# Refining a minibinder against a universal stress protein

The starting design is a helical minibinder of 93 residues that lies against a universal stress protein from Lactobacillaceae.

Target sequence: MLSNSYKRILVPIDGSKATPKVMETAIQVARLNDAHLDILNVAQVNQLADGYADILALSEDQTFDLVQLVTARLRDLKEEALQAGVKSVDIHVRFGNPKQVIAKDFPLDHQPDLIVMGRTGLTALERVLVGSVTAYVQRFAPCDVLTVRI

Starting design: SERERERERIFEALEELANRADRKIRRAEREGADNEALMNIAPIIIYLQVLFKKIFALDEDEDEDEEEEREIKRRKKELMARIEALEKELEEL

Modelled complex:
């Protein structure tokens, strides 16, 4: 291989506490490689609940606000990446199983050559739940995977 | 049980709504079409999925009084109506 330049970077985000660190790394890699950045959220209620307190205890107004905050975050992340100097950024929402979407469906559609993910996954549990999605993506994704220490 | 069949029916309707939205999003991306309206629908679908979990968590409490039971039934009907309305909106996109 005569080149190690990345051209299309996928960063799946889940709205968790890990998102800022993962995004920071994805932005840096995209800038250094002059790459296109795809920011992806695989929409799941379980991710939303894990990122916030007991969702069953919230009022309807609080629930609506929480959902709007998570989904509006993608637009904010795009603007953040553009302001940081990434020349080409798109945001995406998909539904379904994160393992399948991140490792197979999205790569089939968009041909990323790098996926940037958090090492510890979507929960606060360290090594017990670390990388259920990340481990699957590392094994089955058709491209390089960079894991970010949280 | 009748509660379990009702839960499955509404769950399946929500899953189908999400799957349909996903297919339209993927099509718009392949065709280079604007998908802003589809992106605005996504948070609404997630919100309905959260409402589903809240309603059916309450429905599992067997110590409900009659007033709570009527409110839960009303919320189930409202949820299904909102799913159906969003399906129609999605078809136009």
């Amino acid at each position: 291989m005569l080149s190690n330049s990345y051209k299309r970077i996928l960063v799946p985000i889940d709205g968790s506490k890990a998102t800022p660190k993962v995004m920071e790394t994805a932005i840096q890699v995209a800038r250094l490689n002059d790459a296109h950045l795809d920011i992806l959220n695989v929409a799941q209620v379980n991710q939303l609940a894990d990122g916030y307190a007991d969702i069953l205890a919230l009022s309807e107004d609080q629930t609506f606000d929480l959902v709007q905050l998570v989904t509006a975050r993608l637009r904010d992340l795009k603007e953040e990446a553009l302001q940081a100097g990434v020349k080409s950024v798109d945001i995406h929402v998909r539904f379904g199983n994160p393992k399948q979407v991140i490792a197979k469906d999205f790569p089939l559609d968009h041909q990323p050559d790098l996926i940037v993910m958090g090492r510890t996954g979507l929960t606060a549990l360290e090594r017990v739940l670390v990388g259920s999605v990340t481990a699957y993506v590392q094994r089955f994704a058709p491209c390089d995977v960079l894991t970010v220490r949280i | 049980s009748e509660r379990e069949r009702e839960r499955e029916r509404i769950f399946e309707a929500l899953e189908e709504l999400a799957n349909r939205a996903d297919r339209k999003i993927r099509r718009a991306e392949r065709e280079g079409a604007d998908n802003e309206a589809l992106m605005n629908i996504a948070p609404i679908i997630i919100y309905l999925q959260v409402l589903f979990k809240k309603i059916f968590a309450l429905d599992e409490d067997e110590d409900e009084d009659e007033e709570e039971e009527r409110e839960i039934k009303r919320r189930k009907k409202e949820l299904m109506a909102r799913i159906e309305a969003l399906e129609k909106e999605l078809e136009e996109l």

The binder's first helix meets the target around Arg94 and Phe95, on a strand. Its second helix sets Ile46, Tyr47 and Val50 against a largely nonpolar surface that includes target Val45, Phe64 and Val67, while its third forms a salt bridge to target Glu60. Every structure and binding effect described here is computed, not measured. All mutations are in the binder.

## Round 1: serine in place of Phe52, asparagine in place of Ala57

With these second-helix mutations, the target is predicted to find the binder a tighter partner. Ala57 only grazes target Leu56, and Phe52 and both replacements lack stable contacts, so the gain has no evident source at the interface. Both mutations are kept.

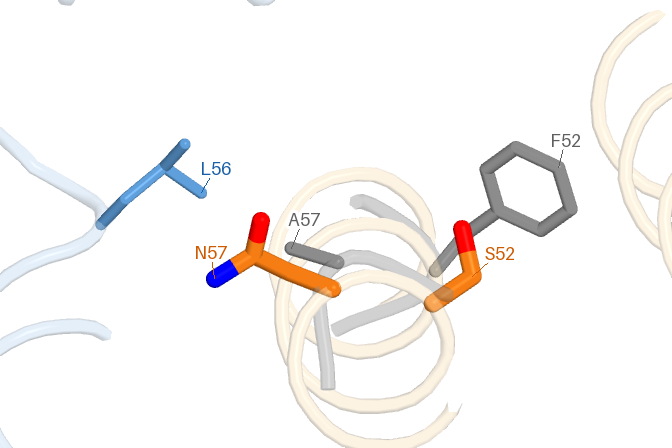
Ser52 and Asn57 with target Leu56, showing old side chains in gray, new ones in orange and the target in blue. Here and below, any dashes link polar atoms that lie close in one sampled model; the description keeps to bonds found in a majority of the models.

## Round 2: arginine in place of both Tyr47 and Gln49

The computed verdict is strongly destabilizing for binding. From the second helix, Tyr47 rests against target Thr63 and Phe64, and Gln49 against target Val45. The variant cannot be placed reliably, perhaps because positive charges suit this nonpolar surface poorly. It is discarded.

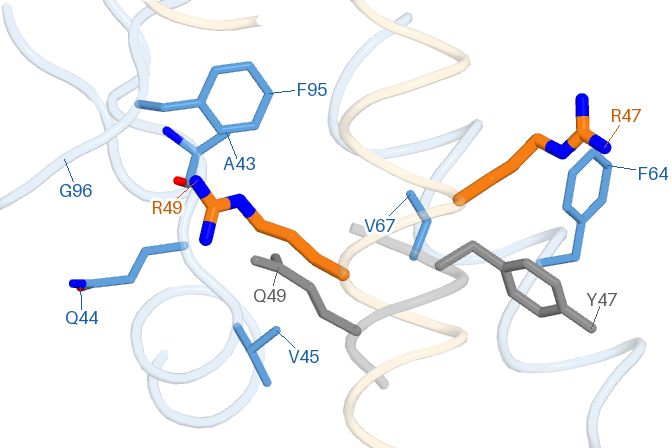
Arg47 and Arg49, overlaid on the earlier pose, near target Val45, Phe64, Val67 and Phe95.

## Round 3: glutamate in place of Pro43, arginine in place of Glu78

The modelled complex is tighter than with the running best. Pro43 touches target Val67, Gln68 and Thr71, whereas glutamate adds a hydrogen bond to Thr71 and a salt bridge to target Arg75. Removing proline may also steady the second helix. Position 78, in the third helix, makes no lasting contact either way, so Glu43 is the likelier contributor, though it is not tried alone. Both carry forward.

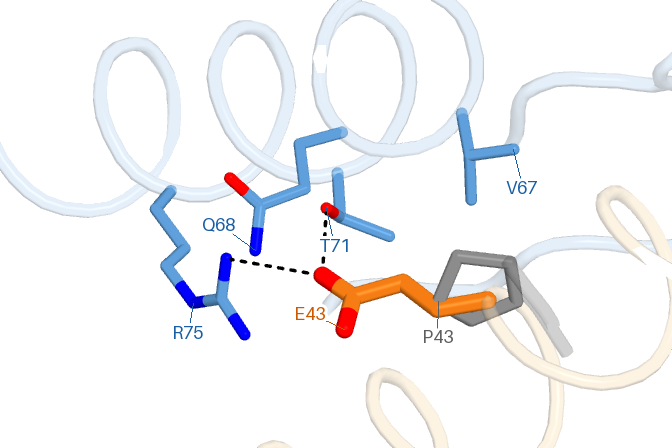
Glutamate in place of Pro43, beside target Val67, Gln68, Thr71 and Arg75.

## Round 4: leucine in place of Asn35, phenylalanine in place of Met39

With these mutations early in the second helix, predicted binding is far weaker than for the running best. Leucine cannot reproduce the hydrogen bonds from Asn35 to target Lys78, Asp90 and the Ile91 backbone. Flexible Met39 fits between a target helix and strand, while the rigid ring retains only Ile91 and Val93 on that strand. Neither mutation is kept.

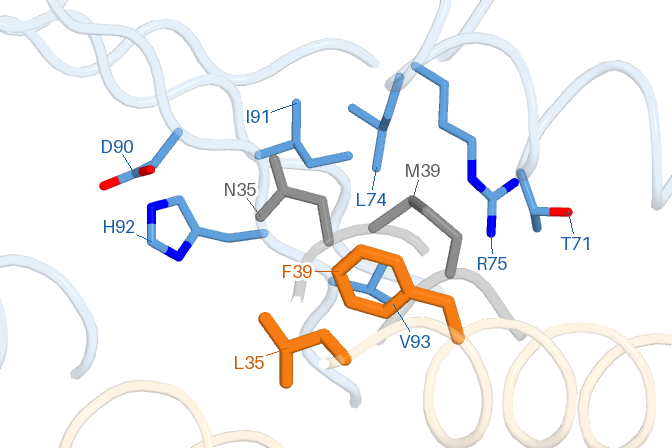
Leu35 and Phe39 near target Leu74, Arg75, Asp90, Ile91 and Val93.

## Round 5: serine in place of Asn35, phenylalanine in place of Met39

If tested, this variant is expected to fall far behind the running best. Serine also loses the hydrogen bonds of Asn35, although Phe39 now reaches target Thr71, Leu74 and Arg75. The missing bonds, the bulky ring or both could be responsible, and the running best stands.

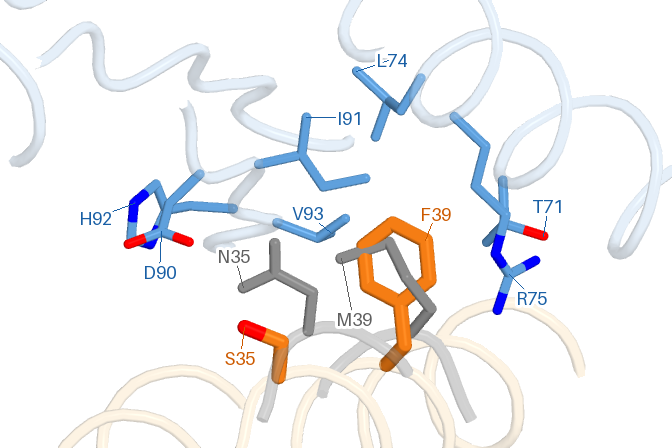
Ser35 and Phe39 near target Thr71, Leu74, Arg75, Asp90 and Ile91.

## Round 6: alanine in place of Glu43, phenylalanine in place of Gln49

The target is predicted to find this binder a much looser partner. Alanine gives up the hydrogen bond to target Thr71 and the salt bridge to target Arg75. Phe49 keeps glutamine's contact with target Val45 but not with Phe95. Either loss may matter, and both mutations are dropped.

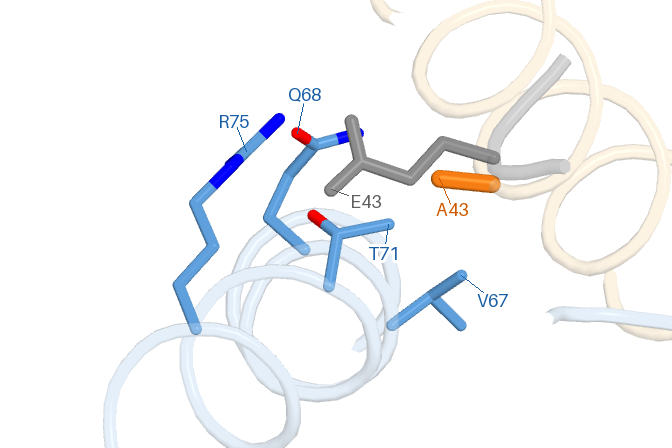
Alanine in place of Glu43, facing target Val67, Gln68, Thr71 and Arg75.

## Round 7: alanine in place of Asn40, valine in place of Ile55

The computed verdict is stabilizing for binding. Neither second-helix position holds the target steadily, before or after, so the effect may be indirect, perhaps through alanine's preference for helices. Elsewhere, binder Ala18, Ile45 and Gln49 gain contacts with target Phe95, Val93 and Ala43 respectively, while binder Asn35 lets go of target Asp90 and the Ile91 backbone. Both mutations are kept.

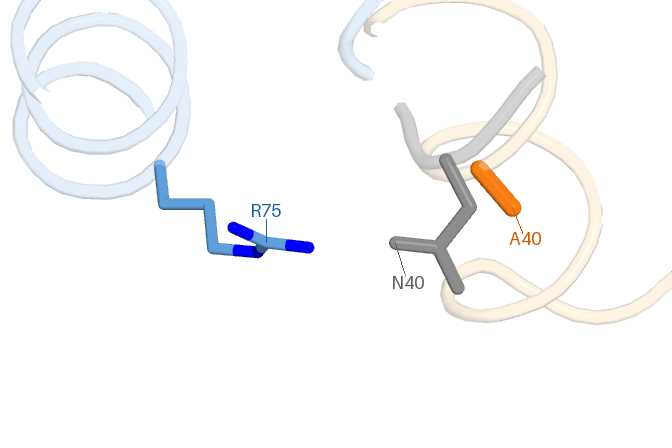
Alanine in place of Asn40, with target Arg75.

## Round 8: phenylalanine in place of both Ser52 and Lys53

The modelled complex is about as tight as with the running best. Phe52 retains serine's contact with target Val45 and adds target Phe95. Phe53 stays against target Ile55, as lysine does, but trades target Tyr52 for Leu48. The extra nonpolar bulk on the second helix brings no clear benefit and is not adopted.

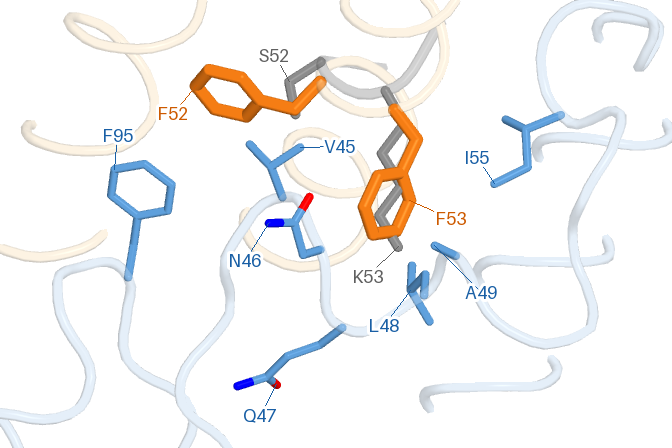
Phe52 and Phe53 among target Val45, Leu48, Ile55 and Phe95.

## Round 9: tyrosine in place of Arg26, phenylalanine in place of Met39

With this pair installed, predicted binding is far weaker than for the running best. Arg26, in the first helix, forms a salt bridge to target Asp109 despite lying beside the like-charged target Arg94, and Met39 leans on target Arg75. The variant has no dependable placement and is discarded. Losing the salt bridge may hurt, but Phe39 is again a suspect.

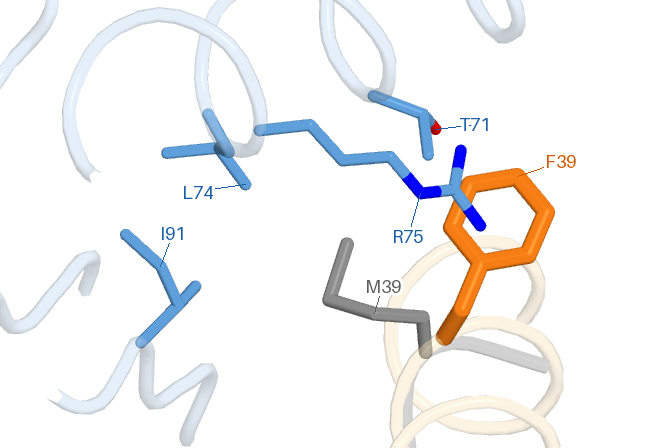
Phenylalanine in place of Met39, overlaid on the earlier pose, near target Thr71, Leu74, Arg75 and Ile91.

## Round 10: serine in place of Ile25, tyrosine in place of Ile46

This variant is expected to come out far behind the running best. Ile46 sits against target Val67 and Val70. Tyrosine reaches further, to target Thr71, Leu74 and Val93, and hydrogen-bonds to target Asn41, but binder Val50 loses target Leu66 and Val67. The ring may wedge the helices apart, or serine may weaken the binder's own packing at position 25, a first-helix site that only brushes the target. Neither is kept.

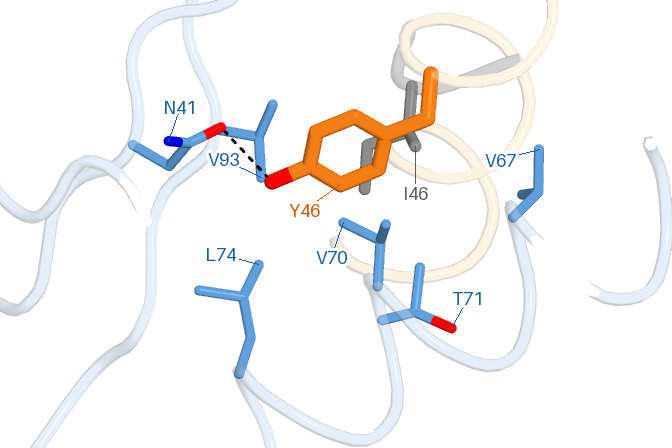
Tyrosine in place of Ile46, among target Asn41, Val67, Val70, Leu74 and Val93.

## Round 11: tryptophan in place of Arg26, aspartate in place of Ile46

These mutations are predicted to make the binder a much looser partner. No trustworthy arrangement emerges, but chemistry suggests reasons: tryptophan cannot form arginine's salt bridge to target Asp109, and aspartate would bury a charge against target Val67 and Val70. The running best stands.

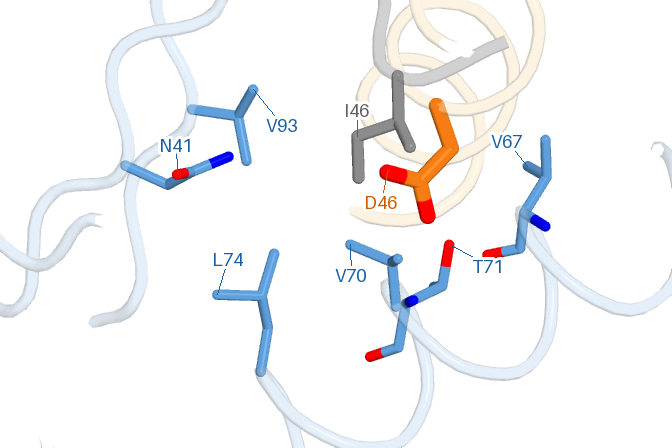
Aspartate in place of Ile46, overlaid on the earlier pose, near target Val67, Val70 and Leu74.

## Round 12: phenylalanine in place of Tyr47, histidine in place of Arg82

The computed verdict is strongly destabilizing for binding. Tyr47 lies on target Thr63, Phe64 and Val67, while Arg82, in the third helix, forms a salt bridge to target Glu60. Shorter, mostly neutral histidine would probably lose that bridge, though tyrosine's hydroxyl may matter too. The variant's position is too uncertain to tell, and it is set aside.

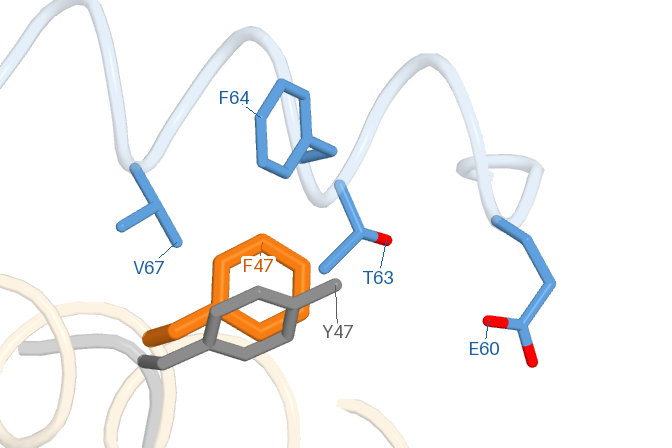
Phenylalanine in place of Tyr47, overlaid on the earlier pose, near target Glu60, Thr63, Phe64 and Val67.

## Round 13: histidine in place of Leu51, alanine in place of Ser52

The complex is predicted to be far looser than with the running best. In the second helix, Leu51 only skims target Thr63, and Ser52 touches target Val45. These modest contacts do not explain so large a loss, and the variant cannot be placed reliably. Both mutations are dropped.

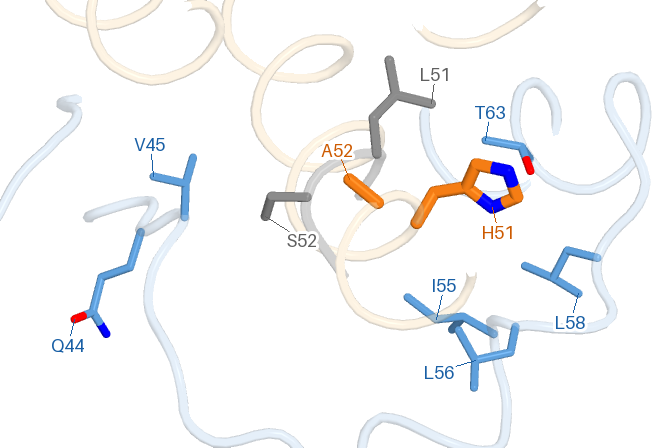
His51 and Ala52, overlaid on the earlier pose, near target Val45, Ile55 and Thr63.

## Round 14: lysine in place of Asp22, phenylalanine in place of Ser52

With these mutations, computed binding is far weaker than for the running best. Asp22, in the first helix, hydrogen-bonds to the backbone of target Phe95, and lysine's side chain cannot accept such a bond. Phe52, beside target Val45, appears tolerated in round 8, making Lys22 the likelier cause, although the variant's contacts are uncertain. Neither is kept.

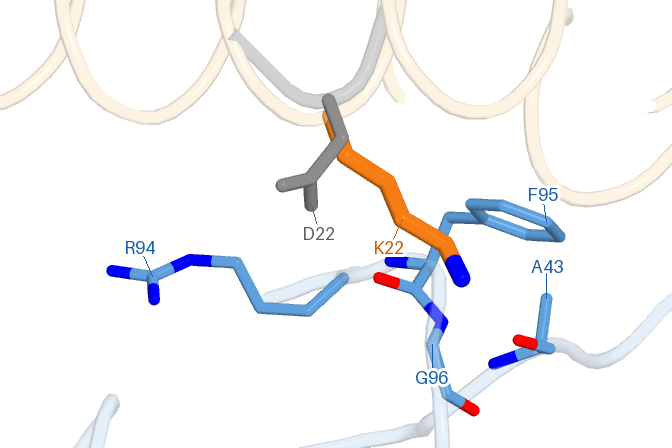
Lysine in place of Asp22, overlaid on the earlier pose, near target Arg94, Phe95 and Gly96.

## Round 15: leucine in place of Glu15, glutamate in place of Asn35

If tested, this variant is expected to come out ahead of the running best. Leu15, in the first helix, preserves the contact with target Phe95 and offers its ring a nonpolar neighbor. Asn35 by now hardly reaches target Lys78, whereas glutamate forms a salt bridge with it. Binder Gln49 and Ser52 also gain hydrogen bonds to the backbone of target Gln47 and Asn46. Either mutation may contribute, and both are kept.

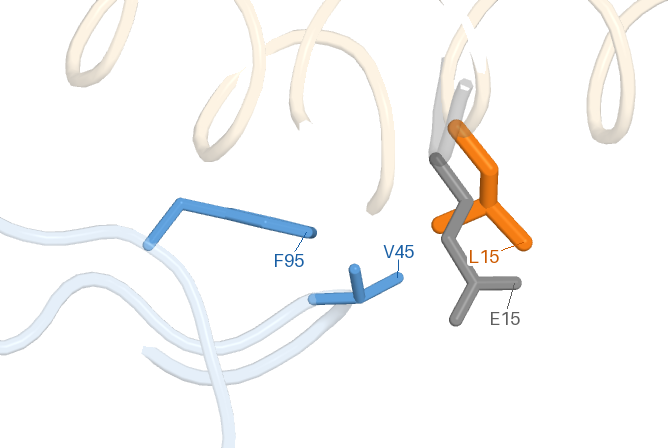
Leucine in place of Glu15, with target Val45 and Phe95.

## The resulting design

The best design combines the mutations of rounds 1, 3, 7 and 15. It is predicted to bind far better than the start, with a confidently modelled interface.

Final sequence: SERERERERIFEALLELANRADRKIRRAEREGADEEALMAIAEIIIYLQVLSKKVFNLDEDEDEDEEEEREIKRRKKRLMARIEALEKELEEL

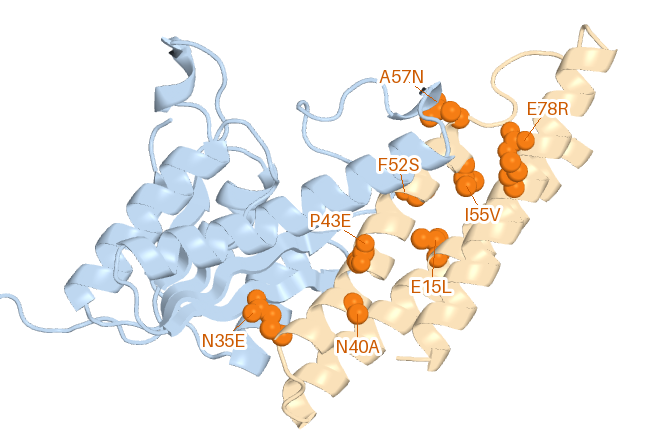
The whole final complex, with the target pale blue, the binder pale orange and side chains that differ from the start as orange spheres.

## What this target wants from a binder

Because the mutations come in pairs, preferences at single positions are inferences. The predictions favor a largely nonpolar center: binder Leu15 and Ile45 on target Phe95, flexible Met39 against target Leu74, and Ile46, Tyr47 and Val50 around target Val67.

Around that center, they favor matched polar groups. Binder Asp22, Gln49 and Ser52 hydrogen-bond to the target's backbone, and binder Glu43 to target Gln68. Binder Glu29, Glu35 and Arg82 pair with target Arg94, Lys78 and Glu60 respectively.

The predictions disfavor variants with aromatic rings at binder positions 26, 39 or 46, with charges at 46, 47 or 49, or without Asp22, Glu43 or Arg82, as well as the pairing of His51 with Ala52. On this surface, they favor side chains of matching shape and charge over those that simply touch more of the target.